# Mutations in a nanobody designed against phosphocarrier protein HPr

The target is phosphocarrier protein HPr from Paenibacillus.

Target sequence: MRVHDITVPKHLNSLDLQELSRHASKFSSNVTIRYDQENSHQVEVDVKSLLGMLLMPIEEGTHITIVTKGSDEKEAIDSICDFFIN

Starting nanobody, numbered sequentially along the chain: QVQLVESGGGSVQAGGSLRLSCAASGSTSLVAIYGWFRQAPGKEREGVAALAVEARIRYYANSVKGRFTVSLDNAKNTVYLQMNSLKPEDTALYYCAAVWEFTDEPLSPASYDYWGQGTQVTVSA

Structure prediction before any mutation:
């Protein structure tokens, strides 16, 4: 299992989220994003689910945790983190 | 209609683990969200975890995050609650719930239309 905490550096529009979800789907590993909802509970979204990603209220400055688990988990987390940073 | 039957409750010492199951039957393809709730004696029923089926979103109360995991086996129509690092304050009657429409309050009991009868979890010090 690989875990990486990041503060979202810029707003991601629906096209960005579609590309991220499509990109994550290339990996066999599970790819999830965790964040705390304003009502003080934790939410976990499967990045491979476009519907879940579009419902996620991710904005610049949101603290998220990226989690990957599987045979290609290292490649997956590096690739997903690069998408957010670059 | 959706019928929900919980199982897997029991007694365990603090730090132990239990896995609750909720077997769903009936119009299960219509379920948008499954929820897990608990109620201790003299307290209000509270949301523990929830799973939005199509969107694959999982929700956790702050009191259980990092310790509990909700999951669904679609082939068996069975929702699970894996409870790790159990504490005495987790002692309660645990209920499975379901609703056909998406809600932005998945940990509120008022959001759910279908309920199981509950399974008891007791955590001793």
């Amino acid at each position: 299992m690989r875990v990486h905490d990041i503060t979202v550096p810029k707003h991601l529009n629906s096209l960005d989220l579609q590309e991220l979800s499509r990109h994550a789907s290339k990996f066999s590993s599970n790819v999830t994003i965790r964040y705390d909802q304003e009502n003080s509970h934790q939410v976990e979204v499967d990045v491979k689910s476009l519907l879940g990603m579009l419902l996620m209220p991710i904005e610049e400055g949101t603290h998220i945790t990226i989690v990957t688990k599987g045979s290609d988990e290292k490649e997956a987390i590096d690739s997903i983190c690069d998408f957010f940073i670059n | 209609q959706v019928q929900l039957v919980e199982s897997g409750g029991g007694s365990v010492q603090a730090g132990g683990s239990l896995r609750l199951s909720c077997a769903a039957s009936g119009s299960t393809s219509l379920v948008a969200i499954y929820g897990w709730f608990r109620q201790a004696p003299g307290k209000e029923r509270e949301g523990v975890a929830a799973l939005a089926v199509e969107a694959r979103i999982r929700y956790y109360a702050n009191s259980v995050k990092g310790r509990f995991t909700v999951s669904l086996d679609n082939a068996k129509n069975t929702v699970y609650l894996q409870m790790n690092s159990l504490k005495p304050e987790d002692t309660a009657l645990y209920y499975c719930a379901a609703v056909w429409e998406f809600t932005d309050e998945p940990l509120s009991p008022a959001s759910y239309d279908y309920w199981g009868q509950g399974t008891q979890v007791t955590v001793s010090a």

All structures and binding effects described here come from computational prediction, not laboratory measurement.

## 1. A55L and R56N

With A55L and R56N in CDR2, predicted binding is much weaker, and no reliable pose emerges. In the starting design, Ala55 rests against target Leu51 and hydrogen-bonds through its backbone to Ser49, while Arg56 forms a salt bridge with target Asp46. Leucine may crowd the site, and neutral asparagine cannot replace the charge pair.

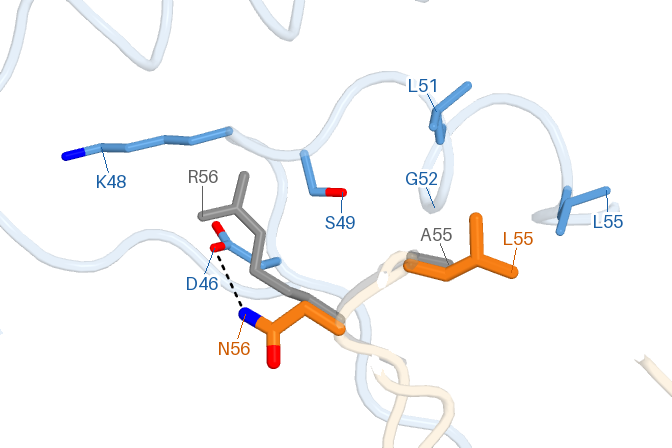
A55L and R56N near target Asp46, Ser49 and Leu51, with old side chains gray, new ones orange and target residues blue. In every panel, a dashed line is a polar contact in that particular model; the text counts only contacts that most of the models share.

## 2. A55I and F102Y

Combining A55I with the CDR3 mutation F102Y is computed to be strongly unfavorable. The binding geometry becomes uncertain. Isoleucine adds bulk beside target Leu51, and tyrosine adds a polar hydroxyl to a ring that lay against target Leu55; either could be responsible.

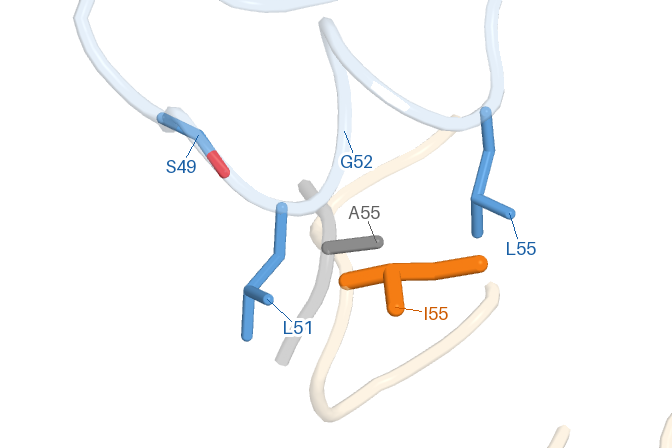
A55I beside target Ser49, Leu51, Gly52 and Leu55.

## 3. R56K and I57L

Predicted affinity falls with R56K and I57L. Binder Leu57 keeps isoleucine's contacts with target Val45, Gly52 and Leu55, but Lys56 only grazes target Glu44 and Asp46. The lost salt bridge is the likelier cause, suggesting that positive charge alone cannot replace arginine's reach and shape.

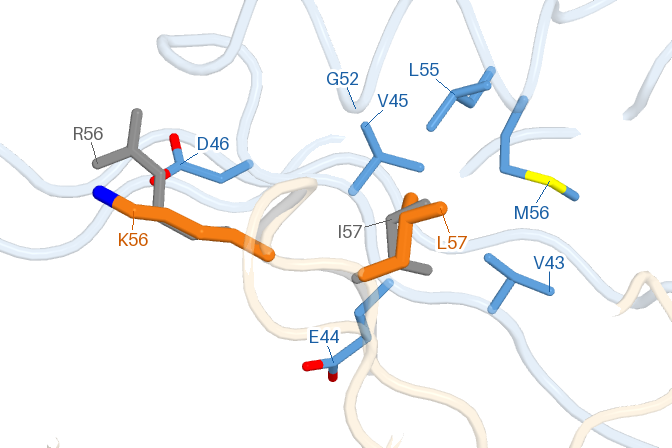
R56K and I57L near target Glu44, Val45, Asp46, Gly52 and Leu55.

## 4. E54I and R56Y

The CDR2 pair E54I and R56Y gives weaker predicted binding, without a dependable pose. Isoleucine might suit target Leu51, which Glu54 contacts, but tyrosine gives up the salt bridge to target Asp46. The starting design remains the incumbent.

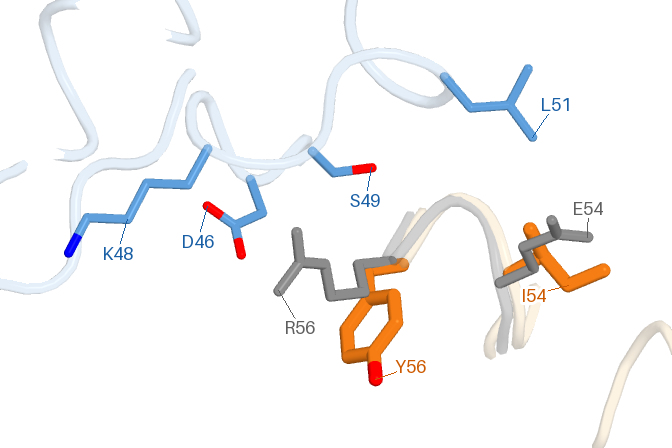
E54I and R56Y near target Asp46, Ser49 and Leu51.

## 5. E105L

For E105L in CDR3, predicted affinity rises, and this variant becomes the incumbent. Neither side chain touches the target consistently, so contacts do not explain the gain. Removing a negative charge may help against a target face that carries acidic residues.

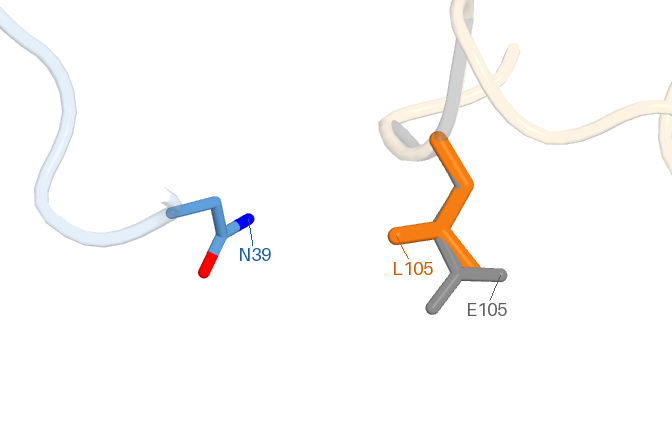
E105L with target Asn39.

## 6. D104L and D113A

Adding D104L and D113A, both in CDR3, is computed to be favorable, and both are carried forward. Neither aspartate had a lasting target contact. Binder Leu104 now brushes target Met56, Ala113 makes no steady contact, and Ile57 shifts from target Leu55 to Met56. Reduced negative charge or the small hydrophobic contact could contribute, but the two mutations cannot be separated.

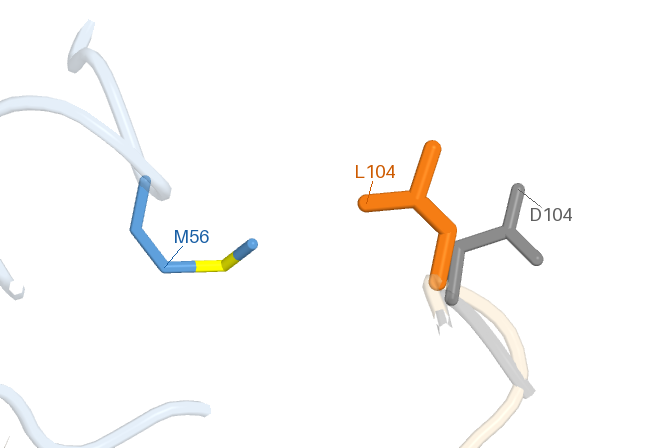
D104L beside target Met56.

## 7. Y59E and L105F

Predicted binding is far weaker with Y59E and L105F, and the complex is not confidently placed. Tyr59 in CDR2 lies against His41 and Val43 on a target strand. Glutamate replaces that aromatic surface with a charge, a likelier source of harm than the change at binder position 105, which had no stable contact.

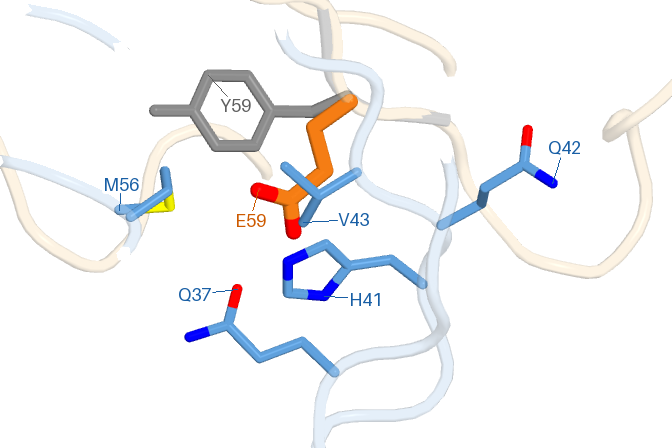
Y59E near target His41 and Val43, with the variant overlaid on the earlier design's pose.

## 8. Y59R and L105Y

With Y59R and L105Y, predicted affinity drops sharply, again without a reliable pose. A positive charge appears no better than a negative one at covering target His41 and Val43. Both variants also place an aromatic ring at binder position 105, however, so that remains a possible cause.

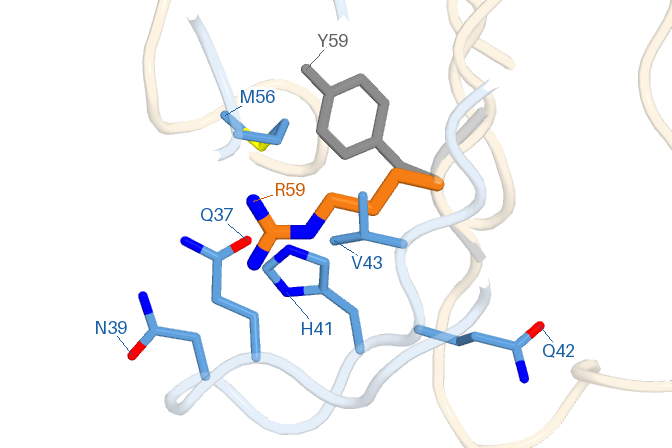
Y59R near target His41 and Val43, with the variant overlaid on the earlier design's pose.

## 9. V99I and L107F

The CDR3 mutations V99I and L107F give stronger predicted binding and form the new incumbent. Binder position 99 has no persistent target contact before or after. Phe107 takes over leucine's contact with target His41, where a flat ring may fit better, and Arg56 gains a hydrogen bond to the backbone of target Lys48. Neither mutation can be credited alone.

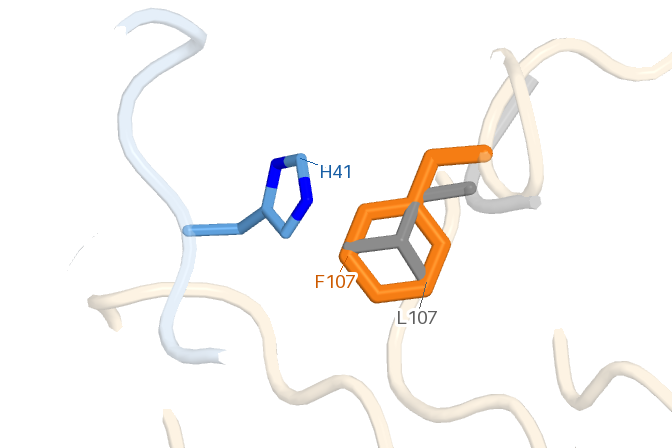
L107F beside target His41.

## 10. R58G and F107Q

R58G together with F107Q is computed to be highly unfavorable, leaving the pose unresolved. Arg58 in CDR2 holds target Glu44 by both a salt bridge and a hydrogen bond between backbones. Glycine removes the charge and may loosen this strand pairing, while glutamine removes the ring facing target His41.

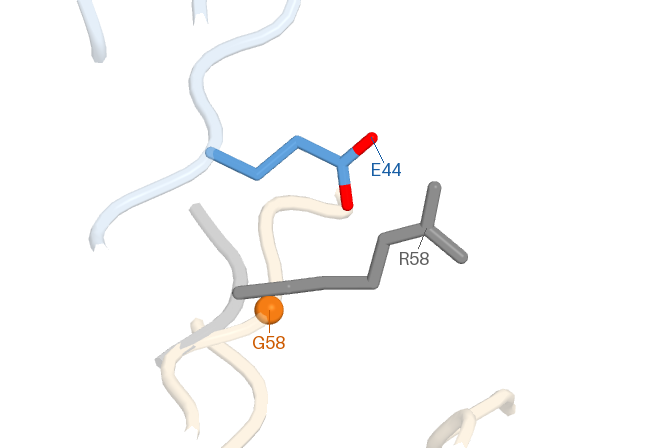
R58G beside target Glu44, with the variant overlaid on the earlier design's pose.

## 11. I57V and F102P

Predicted affinity falls steeply with I57V and F102P. The shorter Val57 touches target Val45 in place of Gly52 and Met56, and Pro102 loses phenylalanine's contact with target Leu55. Both changes withdraw hydrophobic surface from the target helix, which a new hydrogen bond from binder Asn62 to the backbone of target Asn39 apparently cannot offset.

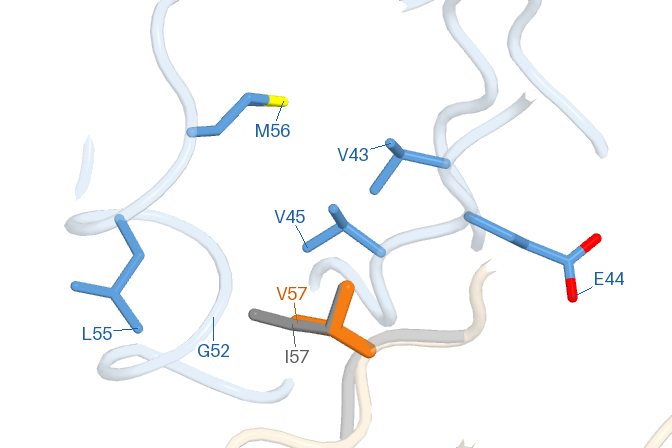
I57V near target Val45, Gly52, Leu55 and Met56.

## 12. E54K and F107L

The variant carrying E54K and the reversion F107L has weaker predicted binding. Glu54 lay against target Leu51, whereas Lys54 only skims Leu51 and Ser49. Binder Leu107 still contacts target His41. The result is consistent with a preference for phenylalanine there, but the looser contact at position 54 could also explain it.

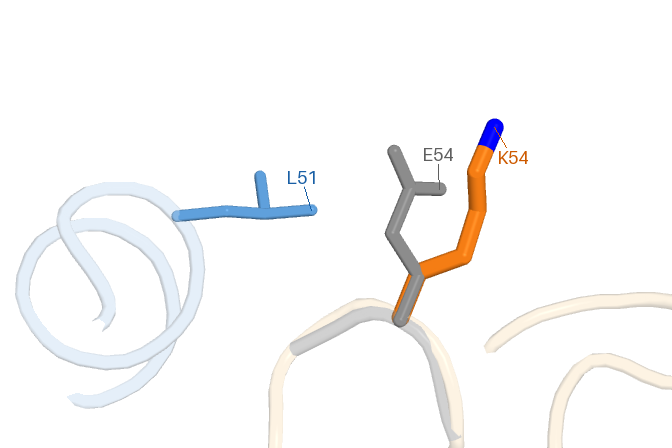
E54K beside target Leu51.

## 13. I57R

On its own, I57R is computed to be very unfavorable. Isoleucine contacted target Gly52 and Met56; arginine contacts Val45, Gly52 and Leu55 and hydrogen-bonds to Tyr35 and the Gly52 backbone. These new bonds probably fail to repay the cost of burying a charge in a largely hydrophobic site.

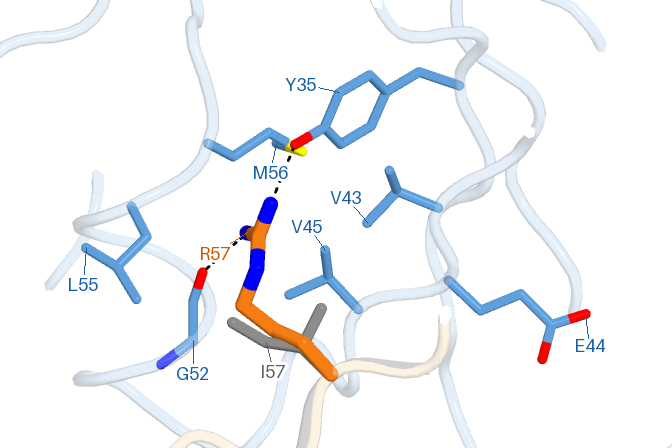
I57R among target Tyr35, Val45, Gly52, Leu55 and Met56.

## 14. Y59D and L104F

With Y59D and L104F, predicted binding is much weaker and no trustworthy pose is found. Binder Leu104 makes only a glancing contact with target Leu55 in the incumbent, whereas aspartate removes the ring covering target His41 and Val43. Every charged replacement of Tyr59 fares badly, which implicates that position, although each comes with another mutation.

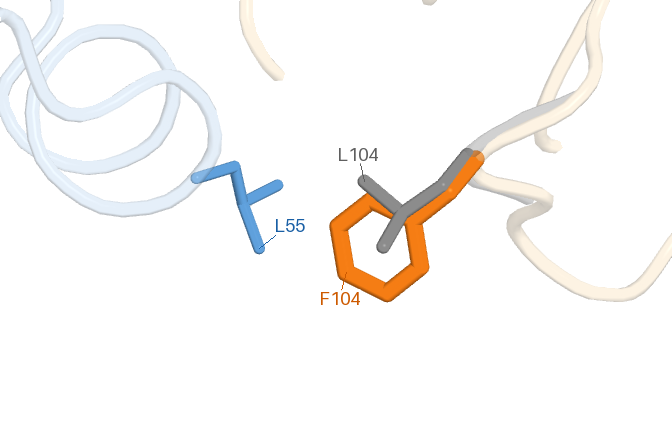
L104F beside target Leu55, with the variant overlaid on the earlier design's pose.

## 15. A55T and R56K

A large fall in predicted affinity follows A55T and R56K. Thr55 keeps alanine's contacts and also reaches target Gly52 and Leu55. Lys56, however, makes only faint contact with target Glu44 and Asp46, losing the Asp46 salt bridge and the hydrogen bonds to the Asp46 and Lys48 backbones. This again points to arginine's importance, though threonine's bulk may contribute.

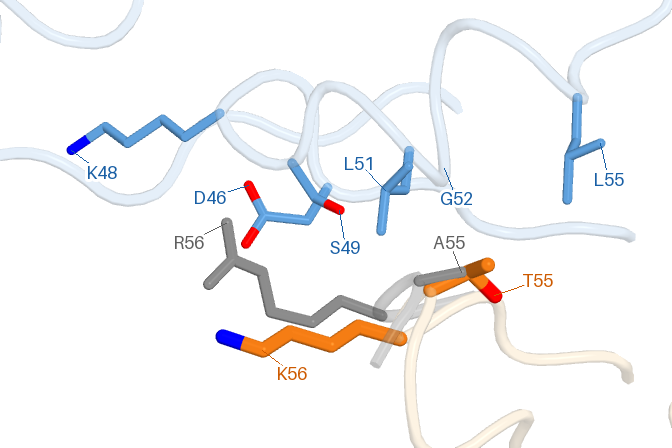
A55T and R56K near target Asp46, Lys48, Ser49, Leu51, Gly52 and Leu55.

## 16. A55V

Predicted binding is weaker with A55V alone. Valine retains the contacts with target Ser49 and Leu51 and adds Leu55, but binder Glu54 loses Leu51 and Arg56 loses its bond to the Lys48 backbone. The larger side chain appears to displace its neighbors, consistent with the results for leucine, isoleucine and threonine here.

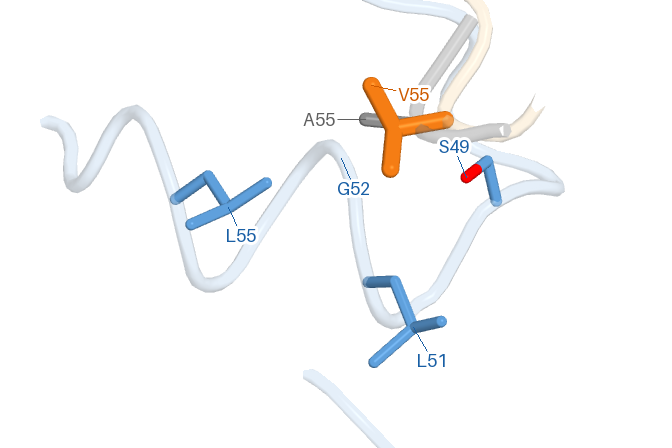
A55V beside target Ser49, Leu51, Gly52 and Leu55.

## The resulting design and what the target favors

The best design is variant 9, which carries V99I, D104L, E105L, L107F and D113A, all in CDR3. Its predicted binding is much stronger than that of the starting nanobody, and its interface is modelled with confidence.

Final sequence: QVQLVESGGGSVQAGGSLRLSCAASGSTSLVAIYGWFRQAPGKEREGVAALAVEARIRYYANSVKGRFTVSLDNAKNTVYLQMNSLKPEDTALYYCAAIWEFTLLPFSPASYAYWGQGTQVTVSA

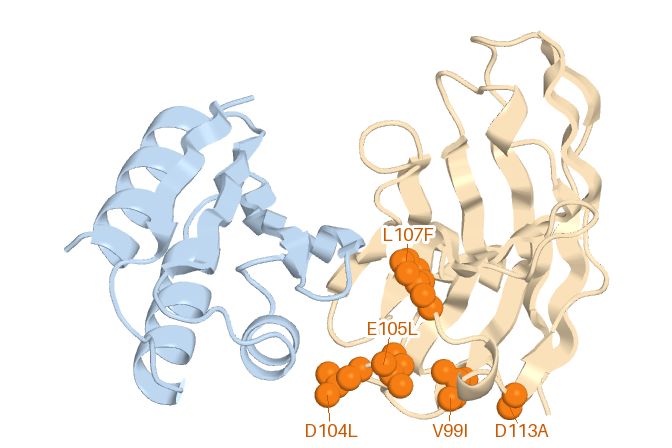
The final complex, with the target pale blue, the binder pale orange and side chains that differ from the start as orange spheres.

The predictions favor keeping CDR2 and the adjoining framework intact. Binder Arg56, Arg58 and Tyr60 pair through their backbones with target Asp46, Glu44 and Gln42, and the arginines also form salt bridges to those acids. Framework Asn62 and Lys65, both untested, bond to the Ser40 backbone and Asp36 of the target.

The target helix and neighboring Met56 appear to prefer a small alanine at binder position 55, hydrophobic isoleucine at 57 and phenylalanine at 102, with Glu54 resting on target Leu51. Target His41 is best served by aromatic rings at binder positions 59 and 107, and uncharged residues are favored at 104, 105 and 113.

The predictions argue against enlarging Ala55, putting a charge at position 57 or 59, and replacing either interface arginine, even with lysine at 56. Most of these preferences rest on paired mutations; only E105L, I57R and A55V are assessed alone.